The target is diphosphoinositol polyphosphate phosphohydrolase 3-alpha from Magnetospirillum, with the sequence: MPSPKTRLQFAAFPYRVVDGQPMVALVTSRETRRWILPKGQPEKRLKPHQVAEVEAYEEAGLIGRIVERPLCAFPSLKRLRSGREVPTEVVVFLLEVQHELDNWPERRQRQRRWMSPGEAAAVTGEAGLVPVLLEFEALWV

The starting nanobody, numbered sequentially along its chain, is: QLQLVESGGGLVQAGGSMRLSCAASRNLLFYYVGWHRQAPGKQRELVAKISAGRTDYADSVKGRFTISRDNTKNTVYLQMNSLKVEDTAVYYCAAENAFIPEVYWGQGTQVTVSS

Predicted structure:
């Protein structure tokens, strides 16, 4: 387990392949409206990949096959209510999207957008996600 | 395609240490990477596996072997300590792409532990 100084977050990497082209879905964060992966905090009764799966549904309206073994991790920052930022580690789980819902729990609070990996890398507010997206793009070259 | 090249094997005395390297021809970010070994007349067995934030080990090597990776060098390592004669085998690096159900194998490196 990470040290108490570094908070964990569990994220889904929601993807699909359309006509041989990879696409990834990002959502806006609730407060700063930055494009990020759907993600949440650890839950006592859920395994990490199950947290990512639930957050993909709640935040993005995306349902599919979640892979239990972590894909990768990247460093990030979480803004506390005080305005302070604390370091986090975002552990990423691959989600092969099978269903995209028109109504989902947080549709009024968040935007959802499918992007090419290059577009996602250009617009994401997660600096640590940029190298992940560029490598995702490179796999389909 | 992905090419894997193992190195670092050789002869070592029981109780000694050795570090194996697996150099990849491309970034391993979306690959699940592991070390396997095959002793003469035995089936190939998983030794260690690494992904983000998780390592897994066969019971027979737990506490003695450590898997690690250096993403800047596209290389995965197996540090082997407290070696035993029964660790003698050909050690193989394997990588499984997260999207395509294919496993890429290196050609292997021989580890021989003498008493």
């Amino acid at each position: 387990m990470p040290s108490p100084k570094t908070r964990l977050q569990f994220a889904a990497f929601p993807y699909r392949v359309v006509d041989g082209q990879p696409m990834v879905a990002l959502v806006t964060s609730r407060e700063t409206r930055r494009w990020i992966l759907p993600k949440g905090q650890p839950e006592k009764r859920l395994k990490p990949h199950q947290v990512a799966e639930v957050e993909a549904y709640e935040e993005a309206g995306l349902i599919g096959r979640i892979v239990e073994r972590p894909l990768c991790a990247f460093p990030s920052l979480k803004r506390l209510r005080s305005g302070r930022e604390v370091p986090t580690e975002v552990v990423v789980f691959l989600l092969e999207v099978q269903h995209e819902l028109d109504n989902w729990p947080e549709r009024r609070q968040r935007q959802r957008r499918w992007m090419s990996p290059g577009e996602a890398a250009a617009v994401t507010g997660e600096a640590g996600l940029v190298p992940v997206l560029l490598e995702f793009e490179a796999l389909w070259v | 395609q992905l090419q894997l090249v193992e190195s670092g094997g050789g002869l070592v005395q029981a109780g000694g240490s050795m570090r194996l390297s697996c150099a990849a021809s491309r970034n391993l970010l979306f690959y699940y990477v592991g070390w396997h070994r095959q002793a003469p007349g035995k089936q190939r067995e998983l030794v260690a596996k690494i992904s983000a934030g998780r390592t897994d080990y066969a019971d027979s090597v737990k506490g003695r072997f450590t898997i690690s990776r250096d993403n800047t060098k596209n290389t995965v390592y197996l540090q082997m300590n407290s070696l035993k004669v029964e660790d003698t085998a050909v050690y193989y690096c394997a990588a499984e792409n997260a999207f395509i159900p294919e496993v890429y194998w290196g050609q292997g490196t021989q580890v021989t532990v003498s008493s």

Every structure here is predicted, and every judgment of binding is drawn from those predictions rather than from measurement.

The first candidate carries Lys49→Gln/Ile50→Arg in CDR2. In the starting nanobody, Lys49 rests against the target's Arg69, which Ile50 only grazes. By the model, the candidate is about as likely to bind as the start, which remains the parent sequence. Gln49 keeps only a faint contact with Arg69, and Arg50 makes no lasting contact with the target. Removing one positive charge near Arg69 while adding another next door may leave the balance much as it was.

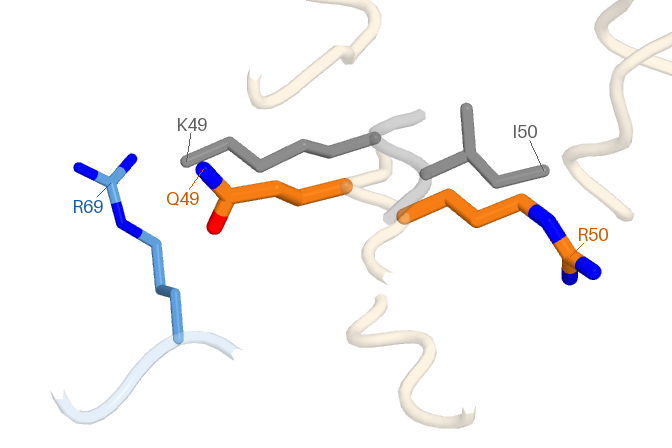
Lys49→Gln/Ile50→Arg beside the target's Arg69, with old side chains in gray, new ones in orange and the target residue in blue. Each close-up shows one of several predicted models, with close polar atoms joined by dashes; the text counts only contacts that most of the models share.

Tyr32→Arg/Ser51→Thr alters both CDR1 and CDR2. Tyr32 lies against the target's Arg69 and Leu71, while Ser51 hydrogen-bonds to Arg69 and to the backbone of the target's Pro70. The result is a poorer predicted binder and is set aside. The model cannot place it on the target with confidence. An arginine facing Arg69 could be repelled, and threonine's extra methyl group could disturb the hydrogen bonds, but these effects cannot be separated.

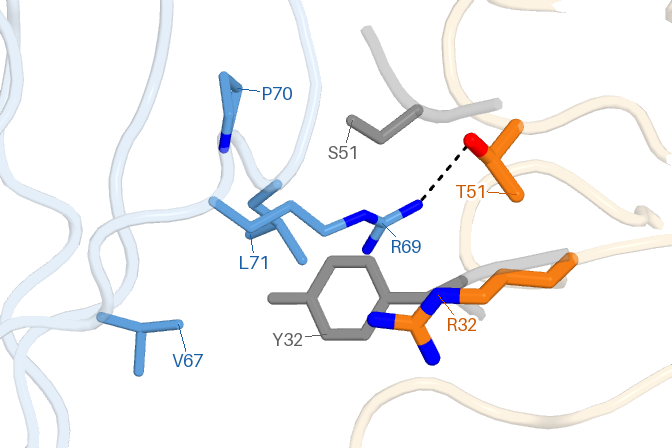
Tyr32→Arg/Ser51→Thr with the target's Val67, Arg69, Pro70 and Leu71.

Phe30→Asn replaces a CDR1 ring that touches the target's strand residue Leu71 and its helical residues Val132, Glu135, Phe136 and Leu139. The model finds this candidate less likely to bind, and Phe30 stays. No reliable arrangement of the complex emerges. A small polar amide is probably ill suited to covering this largely hydrophobic patch.

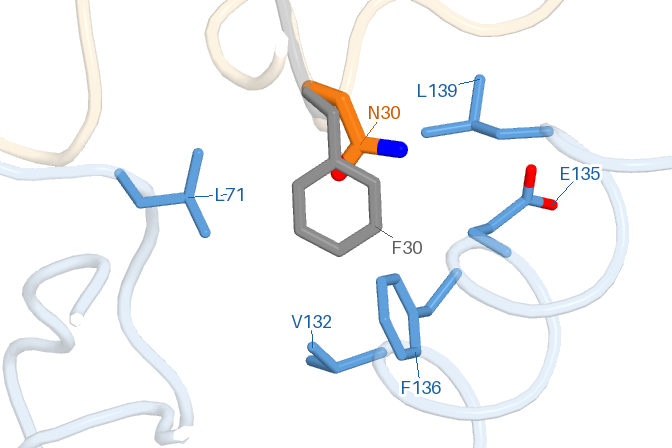
Phe30→Asn laid onto the parent's pose, with the target's Leu71, Val132, Glu135, Phe136 and Leu139.

In CDR3, Ile100→Pro changes a residue that has no consistent contact with the target. This candidate is a far better predicted binder and becomes the parent sequence. Pro100 makes no consistent contact either, but the nanobody shifts on the target. The binder's Leu29 trades the target's Glu135 for Pro131, its Phe30 reaches Cys72, and its Tyr32 gives up Leu71 while gaining a hydrogen bond to the Pro70 backbone. Because proline restricts the backbone, it may act indirectly, shaping CDR3 so that the whole binding face sits differently.

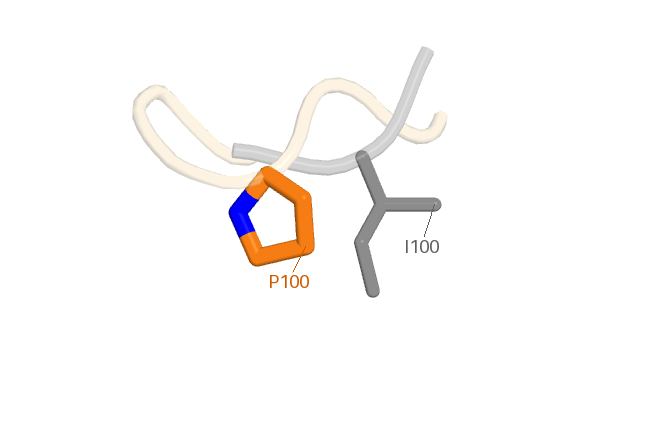
Ile100→Pro, with the old binder laid onto the new pose and no target residue near enough to draw.

Ser51→Gly/Glu96→Asp trims one residue in CDR2 and another in CDR3. In the shifted pose, Ser51 has no stable target partner, whereas the binder's Glu96 forms a salt bridge with the target's Arg69. Binding becomes far more likely, by the model, and both changes are carried forward. Asp96 keeps the salt bridge, the backbone of the binder's Asn97 hydrogen-bonds to Arg69, and its Phe99 and Pro100 gain the target's Phe136 and Leu139, respectively. The shorter acid may draw CDR3 closer, and glycine may let CDR2 relax, although neither change can be credited alone.

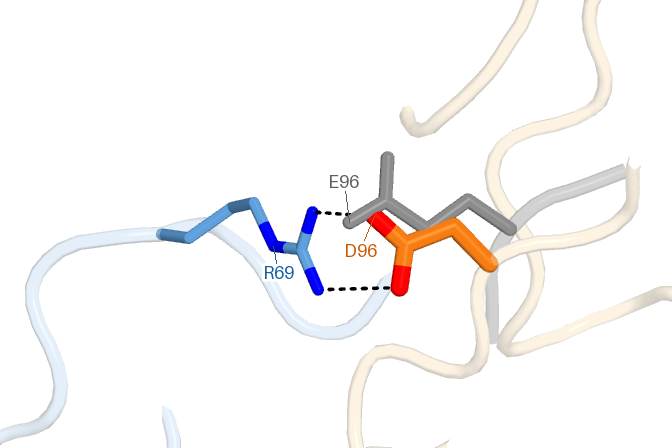
The binder's Glu96→Asp beside the target's Arg69.

The next candidate is Tyr32→Lys/Ala52→Val. Tyr32 contacts the target's Arg69 and hydrogen-bonds to the Pro70 backbone, and Ala52, in CDR2, sits against the target's Pro70 and Cys72. The pair gives a far poorer predicted binder and is dropped. Its placement is too uncertain for contacts to be read. Lysine would bring a like charge toward Arg69, and branched valine may not fit where alanine does.

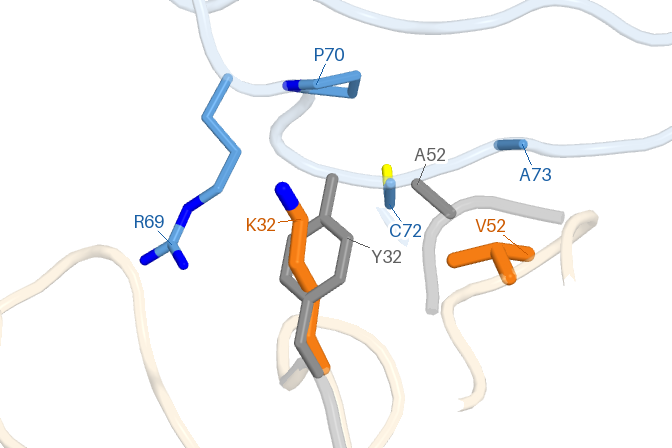
Tyr32→Lys/Ala52→Val laid onto the parent's pose, with the target's Arg69, Pro70, Cys72 and Ala73.

Tyr32→His/Arg54→Lys exchanges the ring that meets the target's Arg69 and Pro70, along with a CDR2 residue that now has no regular target contact. By the model, this candidate is less likely to bind, so the parent sequence stands. His32 preserves both the Arg69 contact and the hydrogen bond to Pro70. The binder's Asp96 adds packing against Arg69, while Asn97 loses its backbone hydrogen bond there. These modest differences do not clearly explain the decline.

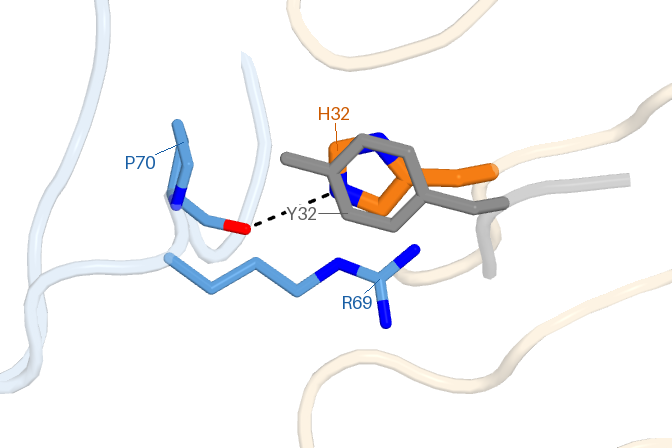
Tyr32→His with the target's Arg69 and Pro70.

Ala52→Ile/Asp96→Tyr replaces the alanine beside the target's Pro70 and Cys72 and the acid paired with its Arg69. The model rates this candidate far less likely to bind, and neither change is kept. It has no dependable predicted placement. Tyrosine cannot supply the salt bridge, and isoleucine may crowd the target surface, so either could be responsible.

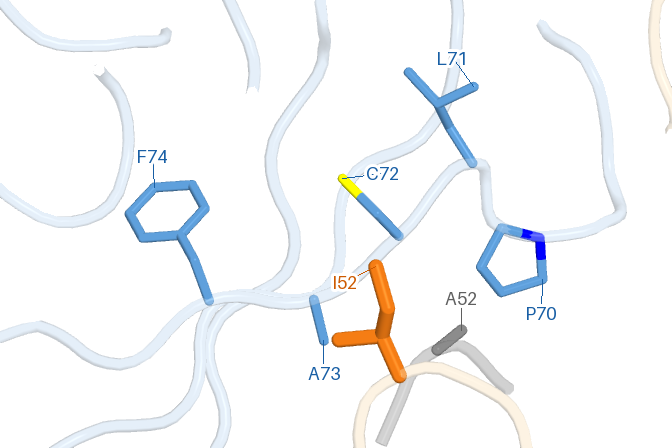
Ala52→Ile laid onto the parent's pose, with the target's Pro70, Leu71, Cys72, Ala73 and Phe74.

Phe30→Leu/Tyr32→Thr replaces two aromatic residues of CDR1. Phe30 spans the target's Leu71, Cys72, Val132, Glu135, Phe136 and Leu139, and Tyr32 engages its Arg69 and Pro70. A poorer predicted binder results, leaving the parent sequence in place. Leu30 covers the same patch except for Val132, but Thr32 scarcely reaches Arg69 and lacks the hydrogen bond to Pro70. Threonine may be too short to stand in for tyrosine, though the leucine could also contribute.

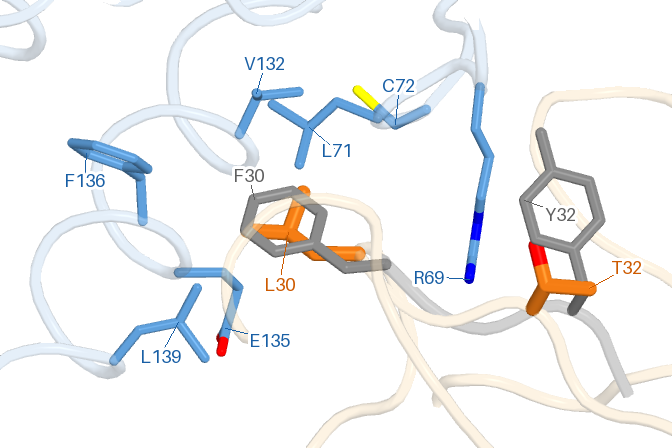
Phe30→Leu/Tyr32→Thr with the target's Arg69, Leu71, Cys72, Val132, Glu135, Phe136 and Leu139.

Phe30→Leu/Pro100→Phe makes the same change over the hydrophobic patch and also replaces the proline that touches the target's Leu139. This combination is a better predicted binder and becomes the parent sequence. Leu30 retains the target's Leu71, Cys72, Glu135 and Phe136, while Phe100 reaches both Leu139 and Trp140. The binder's Tyr31 also meets Leu139, and its Arg26 hydrogen-bonds to the backbone of the target's Ala138. Wider coverage of this helical surface may explain the gain, but neither change is tested alone.

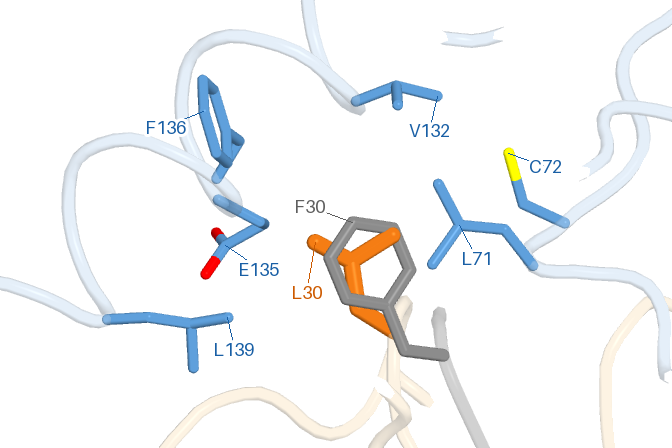
Phe30→Leu with the target's Leu71, Cys72, Val132, Glu135, Phe136 and Leu139.

Asn97→Phe enlarges a CDR3 residue that only brushes the target's Arg69 and Leu139. By the model, the candidate is far less likely to bind, and it is discarded. Phe97 lies against the target's Leu71 and Leu139 and makes a backbone hydrogen bond to Arg69, but the binder's Phe99 loses the target's Tyr15, Leu71 and Leu139. The new ring appears to compete for surface that Phe99 already covers.

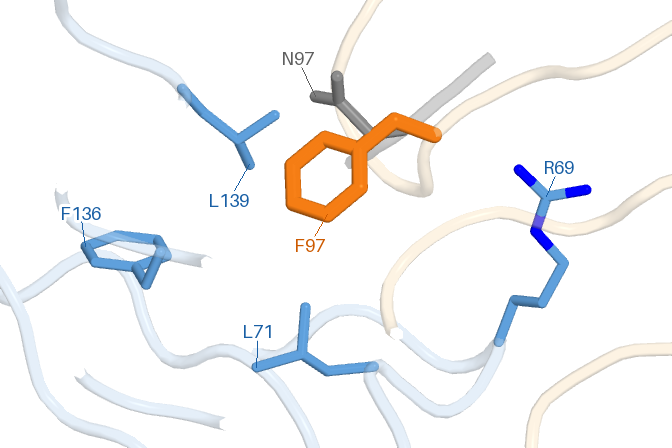
Asn97→Phe with the target's Arg69, Leu71, Phe136 and Leu139.

Asn27→Tyr/Ala98→Tyr introduces tyrosines into CDR1 and CDR3. Asn27 rests on the target's Glu135, and Ala98 lightly touches its Arg69 and Leu94. This is a far poorer predicted binder, so the parent sequence is retained. Tyr27 still meets Glu135, while Tyr98 hydrogen-bonds to the target's Arg65 and Glu96 and contacts its Val67 and Leu94. The added contacts do not explain the outcome, although accommodating the rings may strain the loops.

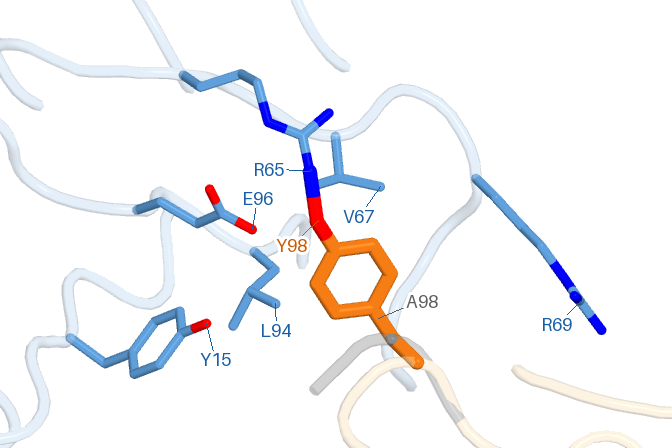
Ala98→Tyr with the target's Tyr15, Arg65, Val67, Arg69, Leu94 and Glu96.

Asn97→Leu returns to the asparagine at the fringe of the target's Arg69 and Leu139. The candidate is neither a better nor a poorer predicted binder, and Asn97 stays. Leu97 settles against Leu139 and the binder's Ala98 against Arg69, but its Leu30, Phe99 and Phe100 lose the target's Cys72, Tyr15 and Trp140, respectively. Gains and losses seem to cancel, with leucine disturbing Phe99 less than phenylalanine does.

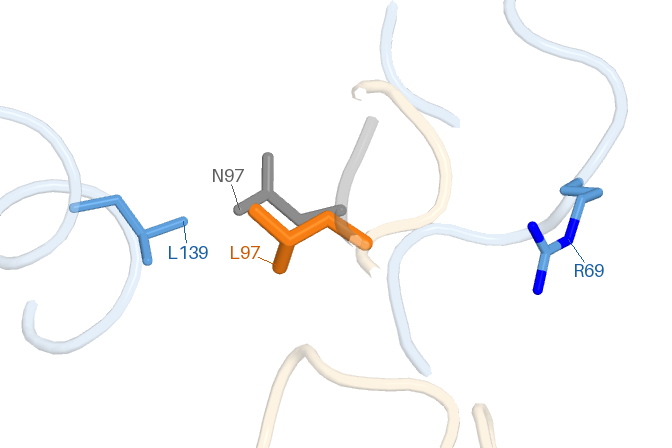
Asn97→Leu with the target's Arg69 and Leu139.

Ala52→Lys changes only the alanine that lies against the target's Pro70 and Cys72. Binding is far less likely, by the model, and the change is rejected. Lys52 keeps Cys72 but loses Pro70. A long, charged side chain probably fits badly in a space suited to a methyl group.

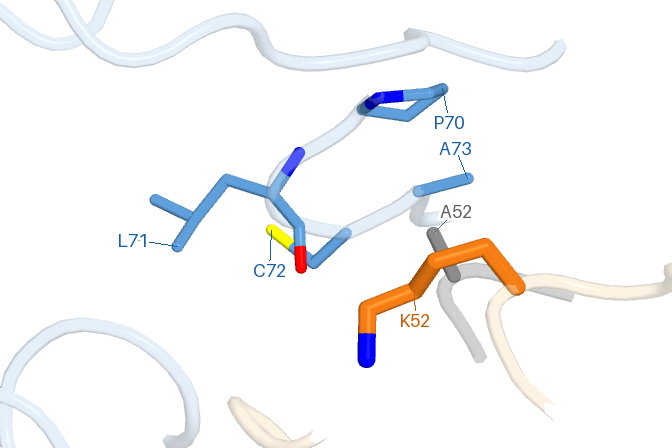
Ala52→Lys with the target's Pro70, Leu71, Cys72 and Ala73.

Ala52→Leu puts a hydrophobic side chain at the same contact with the target's Pro70 and Cys72. It too yields a far poorer predicted binder and is not adopted. Leu52 keeps both contacts and adds the target's Leu71, so lost contacts do not account for the result. Since every larger residue tried here accompanies a steep decline, size is the likeliest constraint.

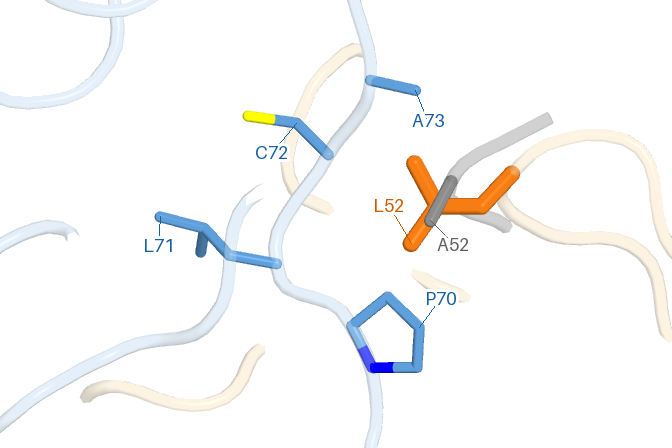
Ala52→Leu with the target's Pro70, Leu71, Cys72 and Ala73.

The best candidate overall differs from the start by Phe30→Leu/Ser51→Gly/Glu96→Asp/Ile100→Phe. It is a far better predicted binder than the start, with a confidently modelled interface, and its sequence is: QLQLVESGGGLVQAGGSMRLSCAASRNLLLYYVGWHRQAPGKQRELVAKIGAGRTDYADSVKGRFTISRDNTKNTVYLQMNSLKVEDTAVYYCAADNAFFPEVYWGQGTQVTVSS

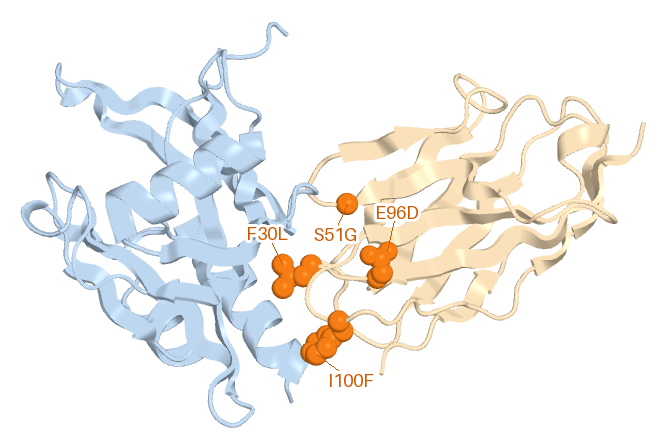
The whole final complex, with the target in pale blue, the binder in pale orange and side chains that differ from the start as orange spheres.

The predictions favor a binder that covers the target's hydrophobic surface around Leu71, Phe136 and Leu139. On the binder, this means leucine or phenylalanine at position 30, supported by Leu29 and Tyr31, and an undisturbed Phe99. In the model, position 100 does far better with proline than with isoleucine, and phenylalanine there does better still in combination with Leu30. At the target's Arg69 and Pro70, the predictions favor the binder's Tyr32 for packing and a backbone hydrogen bond, and Asp96, introduced together with Gly51, for a salt bridge. They disfavor every larger replacement tried for Ala52, asparagine at 30, phenylalanine at 97 and the paired tyrosines at 27 and 98. Every candidate that replaces Tyr32 also fares worse in the model, though always alongside a second change.